Client: An arginine on a target helix faces both an aspartate and a lysine of my 94-residue minibinder. The target is a type II haloacid dehalogenase from Aspergillus.

Target sequence: MSDRNIVIAFDIYGTLLSFESIAEKLVAFFDEDKSQLIAKLWRQYQLEYTWRLNSMDRYLPFQEVTKNALQHALDTTGSQLKEWQIDDMLTAYESIATFPDVKATLDKVSQIPNASAVIFSNGTLDMLRRAIVRSPTLTHHASTFTETISVDDVKRFKPACEVYKYLAQRVGKSSAEMEDIWLVSSNPFDAVGALNVGLKVIWVDRQKAGWTDRAMPDLRPTVIVNDLEQVAEVIANHTQCTET

Starting binder: SDEETEEDLNIAGIKLTLITKGDNVKVIYEGHTYKYNIKTKIAKVYNKDGEQIKVIEDVTEIDENPPSEYDLIFGVVAYLFDVALNVLKEEAEQ

Modelled complex:
């Protein structure tokens, strides 16, 4: 029997970072209902653009995708912002707050023997580093993460298989060791992308909607949890079972 | 305490050097030195040759009433690293 070194790869946007603060900031400019709609469309267009760019064999850094998606959401809703207000919203995107369950989760994850944690994201390194230092929770627990890994290094977005293969390379796992990498993500497309190349997945059902993704119907998350606090127990139980 | 302390920090894969002495907090990152004085609330940036390249006065971004002295120092480190990201981005764009 050999000890396994499990790598826990945390998605950041929508998994560790909550978009609720973005809708709240938009209330400075629009009523609550419009602010919620713009925030929702902004995220939807942002993700759609990453998928479209992959499909066209093109690439723009996630900062530019984020800016373009904001303008799209404003146009769709018949809304306008001055240039300095757009800049303010993009800056707010660099300092999005964590979900309430993140602190307790990172405390528990740091205690798991034979496991390490990394951040793995569509965000550029500049975006990710700013998000970490501008979040008190992430800054305080930053030593829990041994690496911050950006898809910008390979100029492809999730769920392209190249980004998960790059993740494996960066954490020292071969193609035969993909199951030693556990993605933690609230994004179904990310979960399916990781499953497609052999990663294990803890899917975090933030919306309590259940698993409804049908892009590859035979692929399902390894484990479904309702919040991040369950992640440490899932990983710890897995390592104990495989040792016996 | 007036004793100088030095430690290497790893912030999610980002390696930097923290030096503290009295009211002075320094972060060394990628050849630059970023200093903050807790009393004067002035931040200064020095290049690898020791030349002062930036001064930021009246810093307001740091929480003055954190739960502990450790949290105060860590808030200063987070601020100084954010300054470093801005400085390095500006240099890359020149």
């Amino acid at each position: 029997m050999s000890d396994r070194n499990i790598v826990i790869a945390f998605d950041i946007y929508g998994t560790l970072l909550s978009f609720e603060s973005i809708a709240e900031k938009l209330v400075a400019f629009f009523d609550e209902d419009k602010s919620q709609l713009i925030a929702k469309l902004w995220r939807q267009y942002q993700l759609e653009y990453t998928w479209r760019l992959n499909s066209m064999d093109r690439y723009l850094p996630f900062q530019e995708v984020t800016k373009n998606a904001l303008q799209h959401a404003l146009d769709t809703t018949g809304s306008q912002l001055k240039e300095w207000q757009i800049d303010d919203m993009l800056t707010a995107y660099e300092s999005i707050a964590t979900f309430p369950d993140v602190k307790a989760t990172l405390d528990k994850v740091s205690q798991i023997p034979n496991a390490s944690a990394v951040i793995f994201s569509n965000g550029t390194l500049d975006m990710l580093r700013r998000a970490i230092v501008r979040s008190p929770t992430l800054t305080h627990h930053a030593s829990t993460f041994t690496e911050t890994i950006s898809v910008d290094d390979v100029k492809r977005f999730k769920p392209a298989c190249e980004v998960y293969k790059y993740l494996a390379q960066r954490v020292g796992k071969s193609s035969a060791e993909m199951e030693d990498i556990w993605l933690v993500s609230s994004n179904p497309f990310d979960a399916v992308g990781a499953l497609n190349v052999g990663l294990k997945v803890i899917w975090v059902d933030r919306q309590k909607a259940g698993w409804t993704d049908r892009a590859m119907p035979d692929l399902r998350p390894t484990v479904i949890v309702n919040d991040l606090e369950q992640v440490a127990e899932v990983i710890a139980n897995h390592t104990q079972c495989t040792e016996t | 305490s007036d004793e100088e302390t030095e430690e290497d920090l790893n912030i999610a894969g980002i390696k930097l050097t923290l030096i503290t002495k009295g009211d002075n907090v320094k972060v060394i990152y990628e050849g630059h030195t970023y200093k903050y004085n807790i009393k004067t609330k002035i931040a200064k940036v020095y290049n690898k040759d020791g030349e002062q390249i930036k001064v930021i006065e009246d810093v307001t971004e740091i929480d003055e009433n954190p739960p502990s002295e450790y949290d105060l120092i860590f808030g200063v480190v987070a601020y100084l690293f954010d300054v470093a990201l801005n400085v390095l981005k500006e240099e890359a764009e020149q």

Consultant: That is target R130. It and nearby R134 form salt bridges with D82 on the binder's helix, while the binder loop carrying A12 hydrogen-bonds to the backbone of target A142 and T148. All structures and outcomes here are computed, with no experiment behind them.

Client: What does A12M do in that loop?

Consultant: It is predicted to be harmful, so the start remains the running best. Alanine rests against target F145 while making those backbone bonds. With methionine, no reliable binding arrangement emerges, perhaps because the long side chain lacks room.

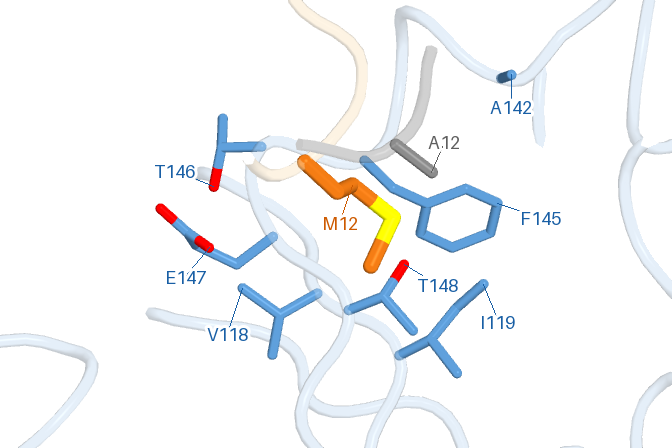
A12M is overlaid on the earlier pose near target A142, F145 and T148, with the old side chain gray, the new one orange and target residues blue. Each close-up shows one of several predicted models, with close polar atoms joined by dashes; the discussion ignores those that don't recur across predictions.

Client: And I14M, on the second strand?

Consultant: Predicted affinity rises, making this the running best. Both side chains lie against target R129, though flexible methionine may fit it more comfortably. Binder K89 also gains a salt bridge to target D126.

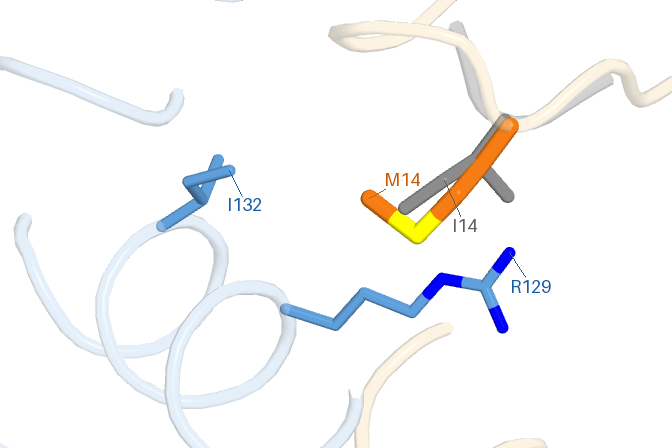
I14M is shown beside target R129 and I132.

Client: What about A78V in the helix?

Consultant: It is predicted to be harmless but brings no gain, so it is not kept. Alanine contacts target T139, whereas valine only grazes T139 and V133, and binder D82 loses its bridge to target R130.

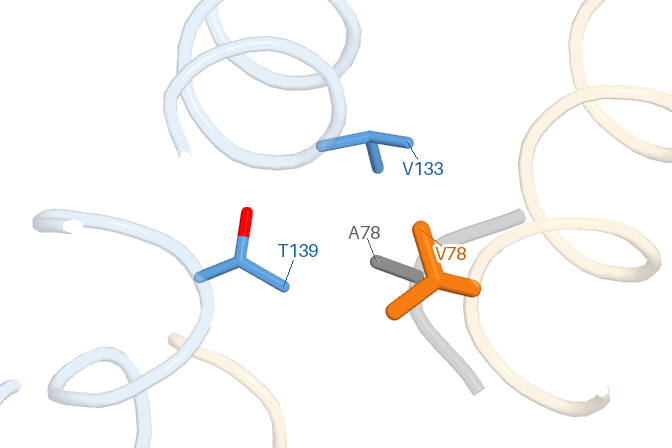
A78V is shown with target V133 and T139.

Client: How does M14I+D82N fare?

Consultant: Predicted affinity falls sharply. The variant restores isoleucine and removes the charge that pairs with target R130 and R134, and it cannot be placed reliably on the target. The lost charge plausibly adds to the cost of the reversal.

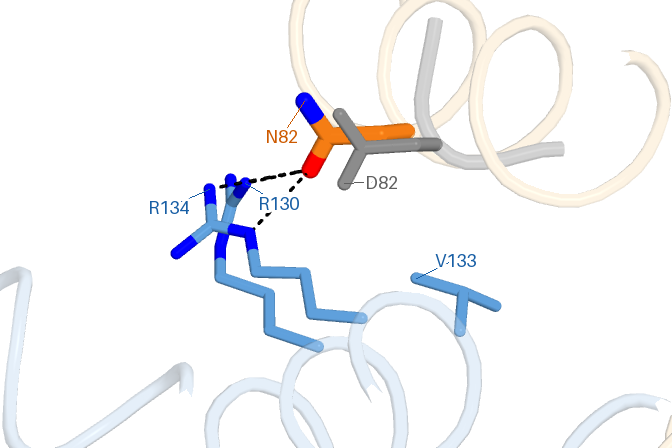
D82N is shown with target R130, V133 and R134.

Client: And L85F, further along the helix?

Consultant: Predicted affinity is about level, and leucine stays. Either residue lies against target R129, R130 and V133, so the ring reaches no new partner. Binder K89 loses its bridge to target D126 but also escapes the like charge of R130, changes that may offset each other.

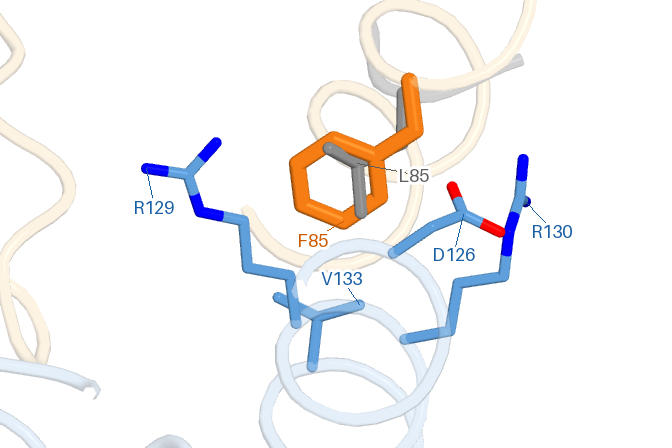
L85F is shown among target D126, R129, R130 and V133.

Client: What happens with A12L+D82T?

Consultant: It underperforms badly in silico, with no dependable bound structure. Leucine may crowd the loop near target F145, and threonine cannot form salt bridges with the arginines. Their shares of the loss cannot be separated.

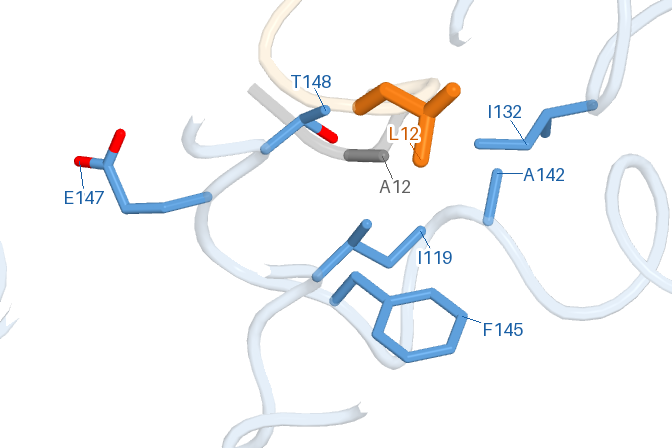
A12L is shown near target I132, A142, F145 and T148.

Client: What about F81M+N86D, both in the helix?

Consultant: Predicted affinity rises greatly, and both mutations join M14 in the running best. Binder position 81 keeps its contact with target V133, while position 86 trades a hydrogen bond to target R130 for a salt bridge. Binder M14 now reaches V133 too, and binder K89 no longer sits near R130. A second acid beside that arginine is an appealing explanation, though neither mutation is tested alone.

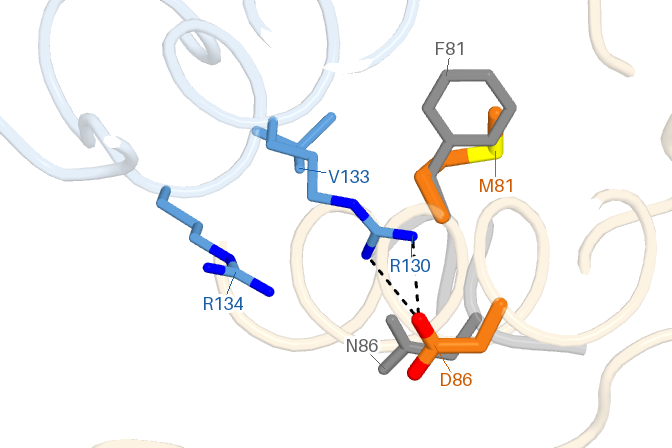
F81M+N86D is shown with target R130, V133 and R134.

Client: And N10S, on the first strand?

Consultant: This one underperforms the running best in silico. Asparagine hydrogen-bonds to the backbone of target T146. Serine, probably too short for that, merely brushes target A142 and S143, and binder A12 loses its packing against target F145.

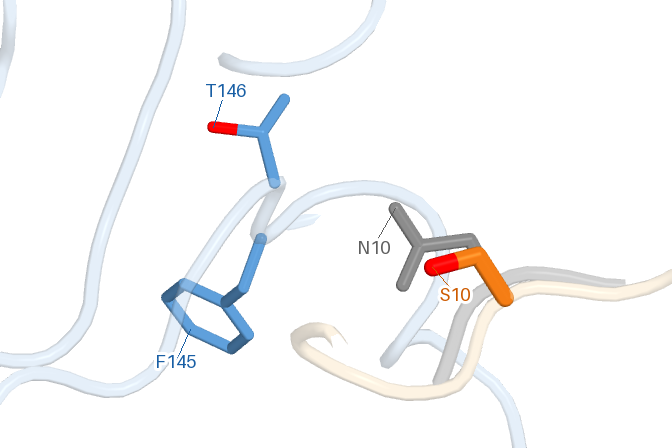
N10S is shown beside target F145 and T146.

Client: How about N10A+Y29A?

Consultant: The pair is predicted to be very harmful. The bond to target T146 disappears, as does the faint contact between binder Y29, on the third strand, and target R129. Binder A12 gives up its backbone pairing with target A142 and T148 and meets R129 instead. That suggests N10 helps position the loop, although Y29A may contribute.

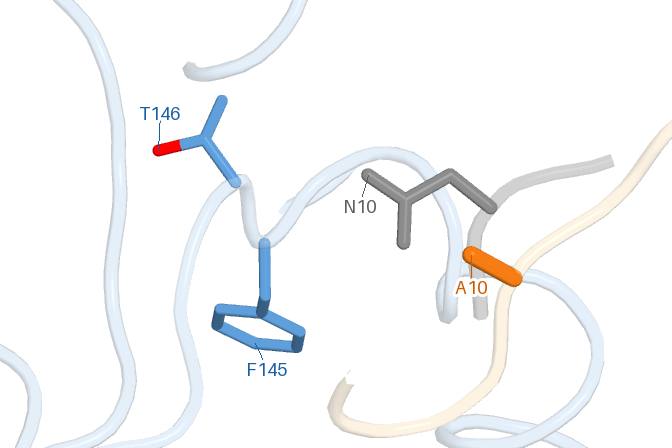
N10A is shown beside target F145 and T146.

Client: What does D82G do?

Consultant: Predicted affinity falls steeply. Aspartate bridges target R130 and R134 and rests on V133, while glycine hardly reaches the surface. Binder K89 also ends up near the like charge of R130 again. This single mutation isolates the importance of D82, most likely through its charge, though glycine can also loosen a helix.

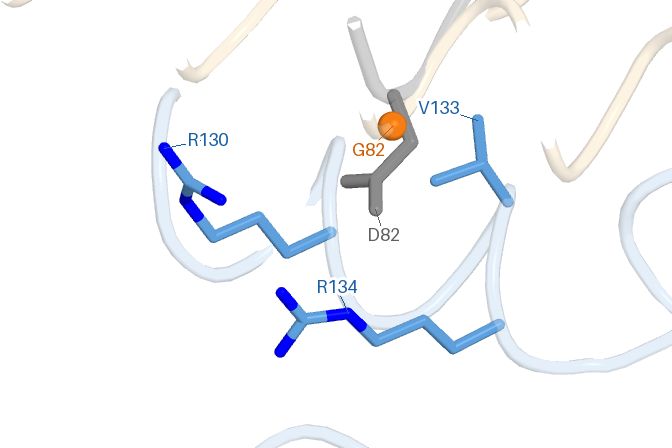
D82G is shown with target R130, V133 and R134.

Client: And A78Y+D82E?

Consultant: Together they are predicted to be harmful. Tyrosine contacts target V133 and T139 and hydrogen-bonds to the T139 backbone, but glutamate bridges only target R134, letting go of R130. Binder A12 and F74 also lose their packing against target F145 and H140, respectively. The longer acid, the bulky ring or both may disturb the fit.

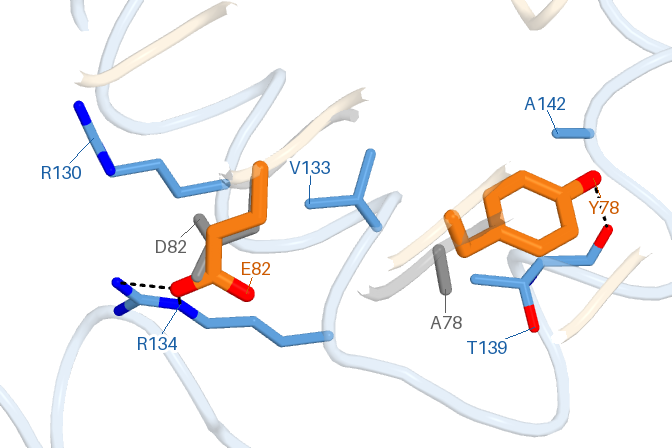
A78Y+D82E is shown with target R130, V133, R134 and T139.

Client: How does N10T+K89H compare?

Consultant: It underperforms by a wide margin in silico. Threonine loses the bond to target T146, and histidine, mostly neutral, loses the salt bridge to target D126. Binder A12 again leaves its backbone partners for target R129. The resemblance to N10A+Y29A points toward position 10 without proving it responsible.

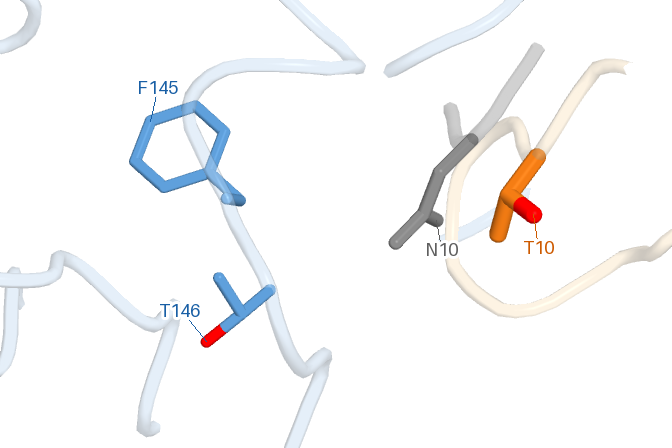
N10T is shown beside target F145 and T146.

Client: What about M14I+I42E?

Consultant: Predicted affinity falls a long way. Methionine spans target R129 and V133, whereas isoleucine meets only R129, and binder F74 comes off target H140. Binder position 42, on the fifth strand, has no lasting target contact either way, so the contacts do not explain any part it plays.

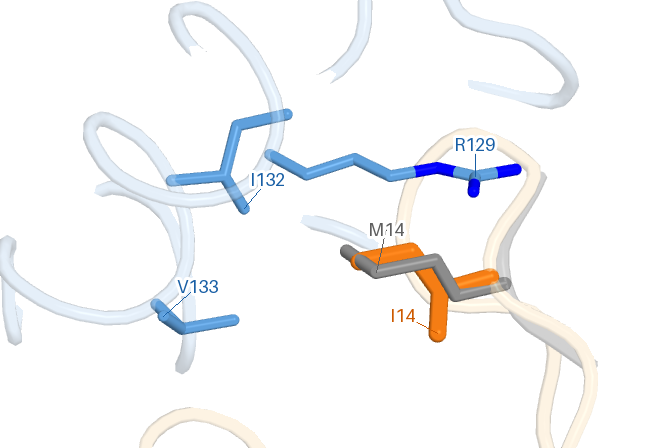
M14I is shown with target R129, I132 and V133.

Client: And A12T?

Consultant: It is predicted to be strongly harmful. Threonine touches target I132, A142 and F145 and adds a hydrogen bond to T148, yet the backbone bond to A142 is lost, along with binder M14's contact with target V133. The extra contacts apparently cannot make up for a less well seated loop.

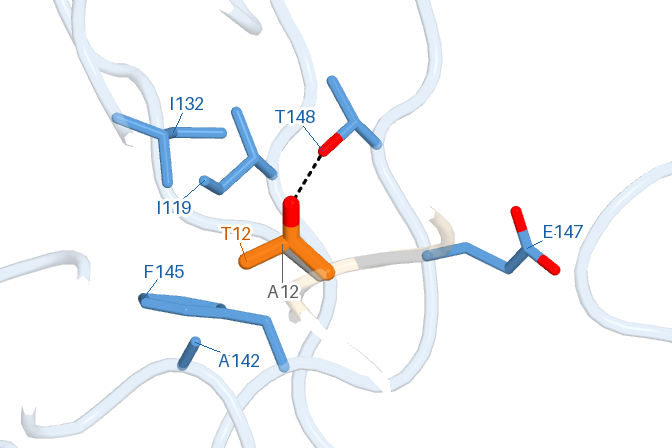
A12T is shown among target I132, A142, F145 and T148.

Client: What happens with I11L+A78G?

Consultant: It outperforms the running best in silico, and both mutations are kept. On the first strand, leucine contacts target A142 as isoleucine does, while glycine only skims target V133 and T139. Binder M14 gains target I132 and binder Y70 gains target H140, although binder K89 loses its bridge to target D126. The binder may be settling differently, but neither mutation can take the credit alone.

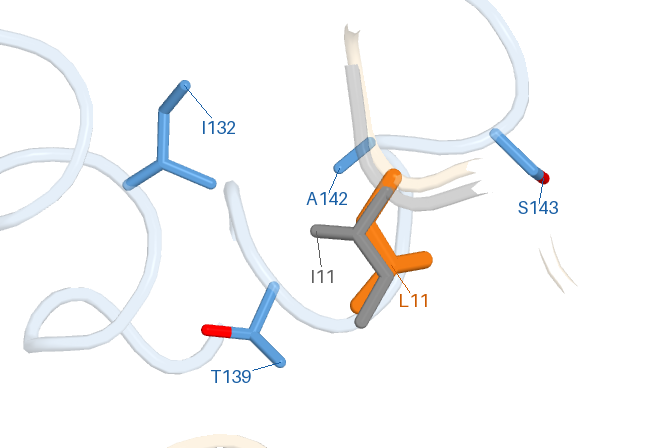
I11L is shown near target I132, T139, A142 and S143.

Client: Which design is best overall?

Consultant: The one carrying I11L+I14M+A78G+F81M+N86D. It far outperforms the start in silico, and its interface is predicted with confidence.

Its sequence: SDEETEEDLNLAGMKLTLITKGDNVKVIYEGHTYKYNIKTKIAKVYNKDGEQIKVIEDVTEIDENPPSEYDLIFGVVGYLMDVALDVLKEEAEQ

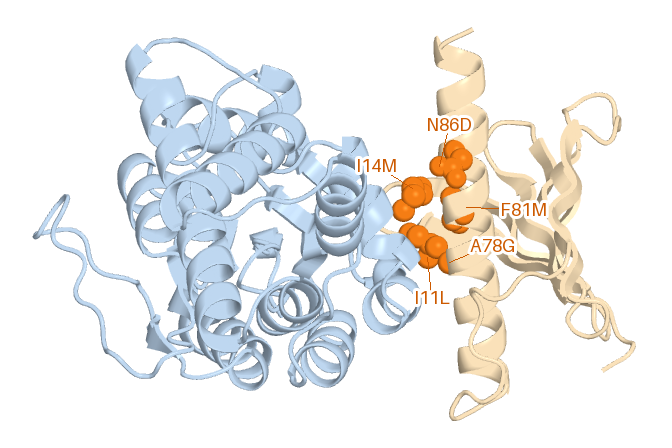
The whole final complex shows the target in pale blue and the binder in pale orange, with side chains that differ from the start as orange spheres.

Client: So what does this target want from a binder?

Consultant: The predictions favor aspartates facing its arginines, with binder D82 bridging target R130 and R134 and binder D86 also pairing with R130. They favor backbone pairing as well, with a small alanine at binder position 12 lying along target A142, F145 and T148, and asparagine at binder position 10 reaching target T146.

Around these anchors, they favor hydrophobic contact. Binder M14 covers target R129, I132 and V133, binder M81 and L85 lie along the same target helix, and binder L11 meets target A142. Binder Y70 and F74 rest against target H140, which also hydrogen-bonds to binder D71.

Extra bulk at binder position 78 or 85 brings no predicted gain. The predictions argue against enlarging binder A12, replacing N10 or D82, or returning M14 to isoleucine.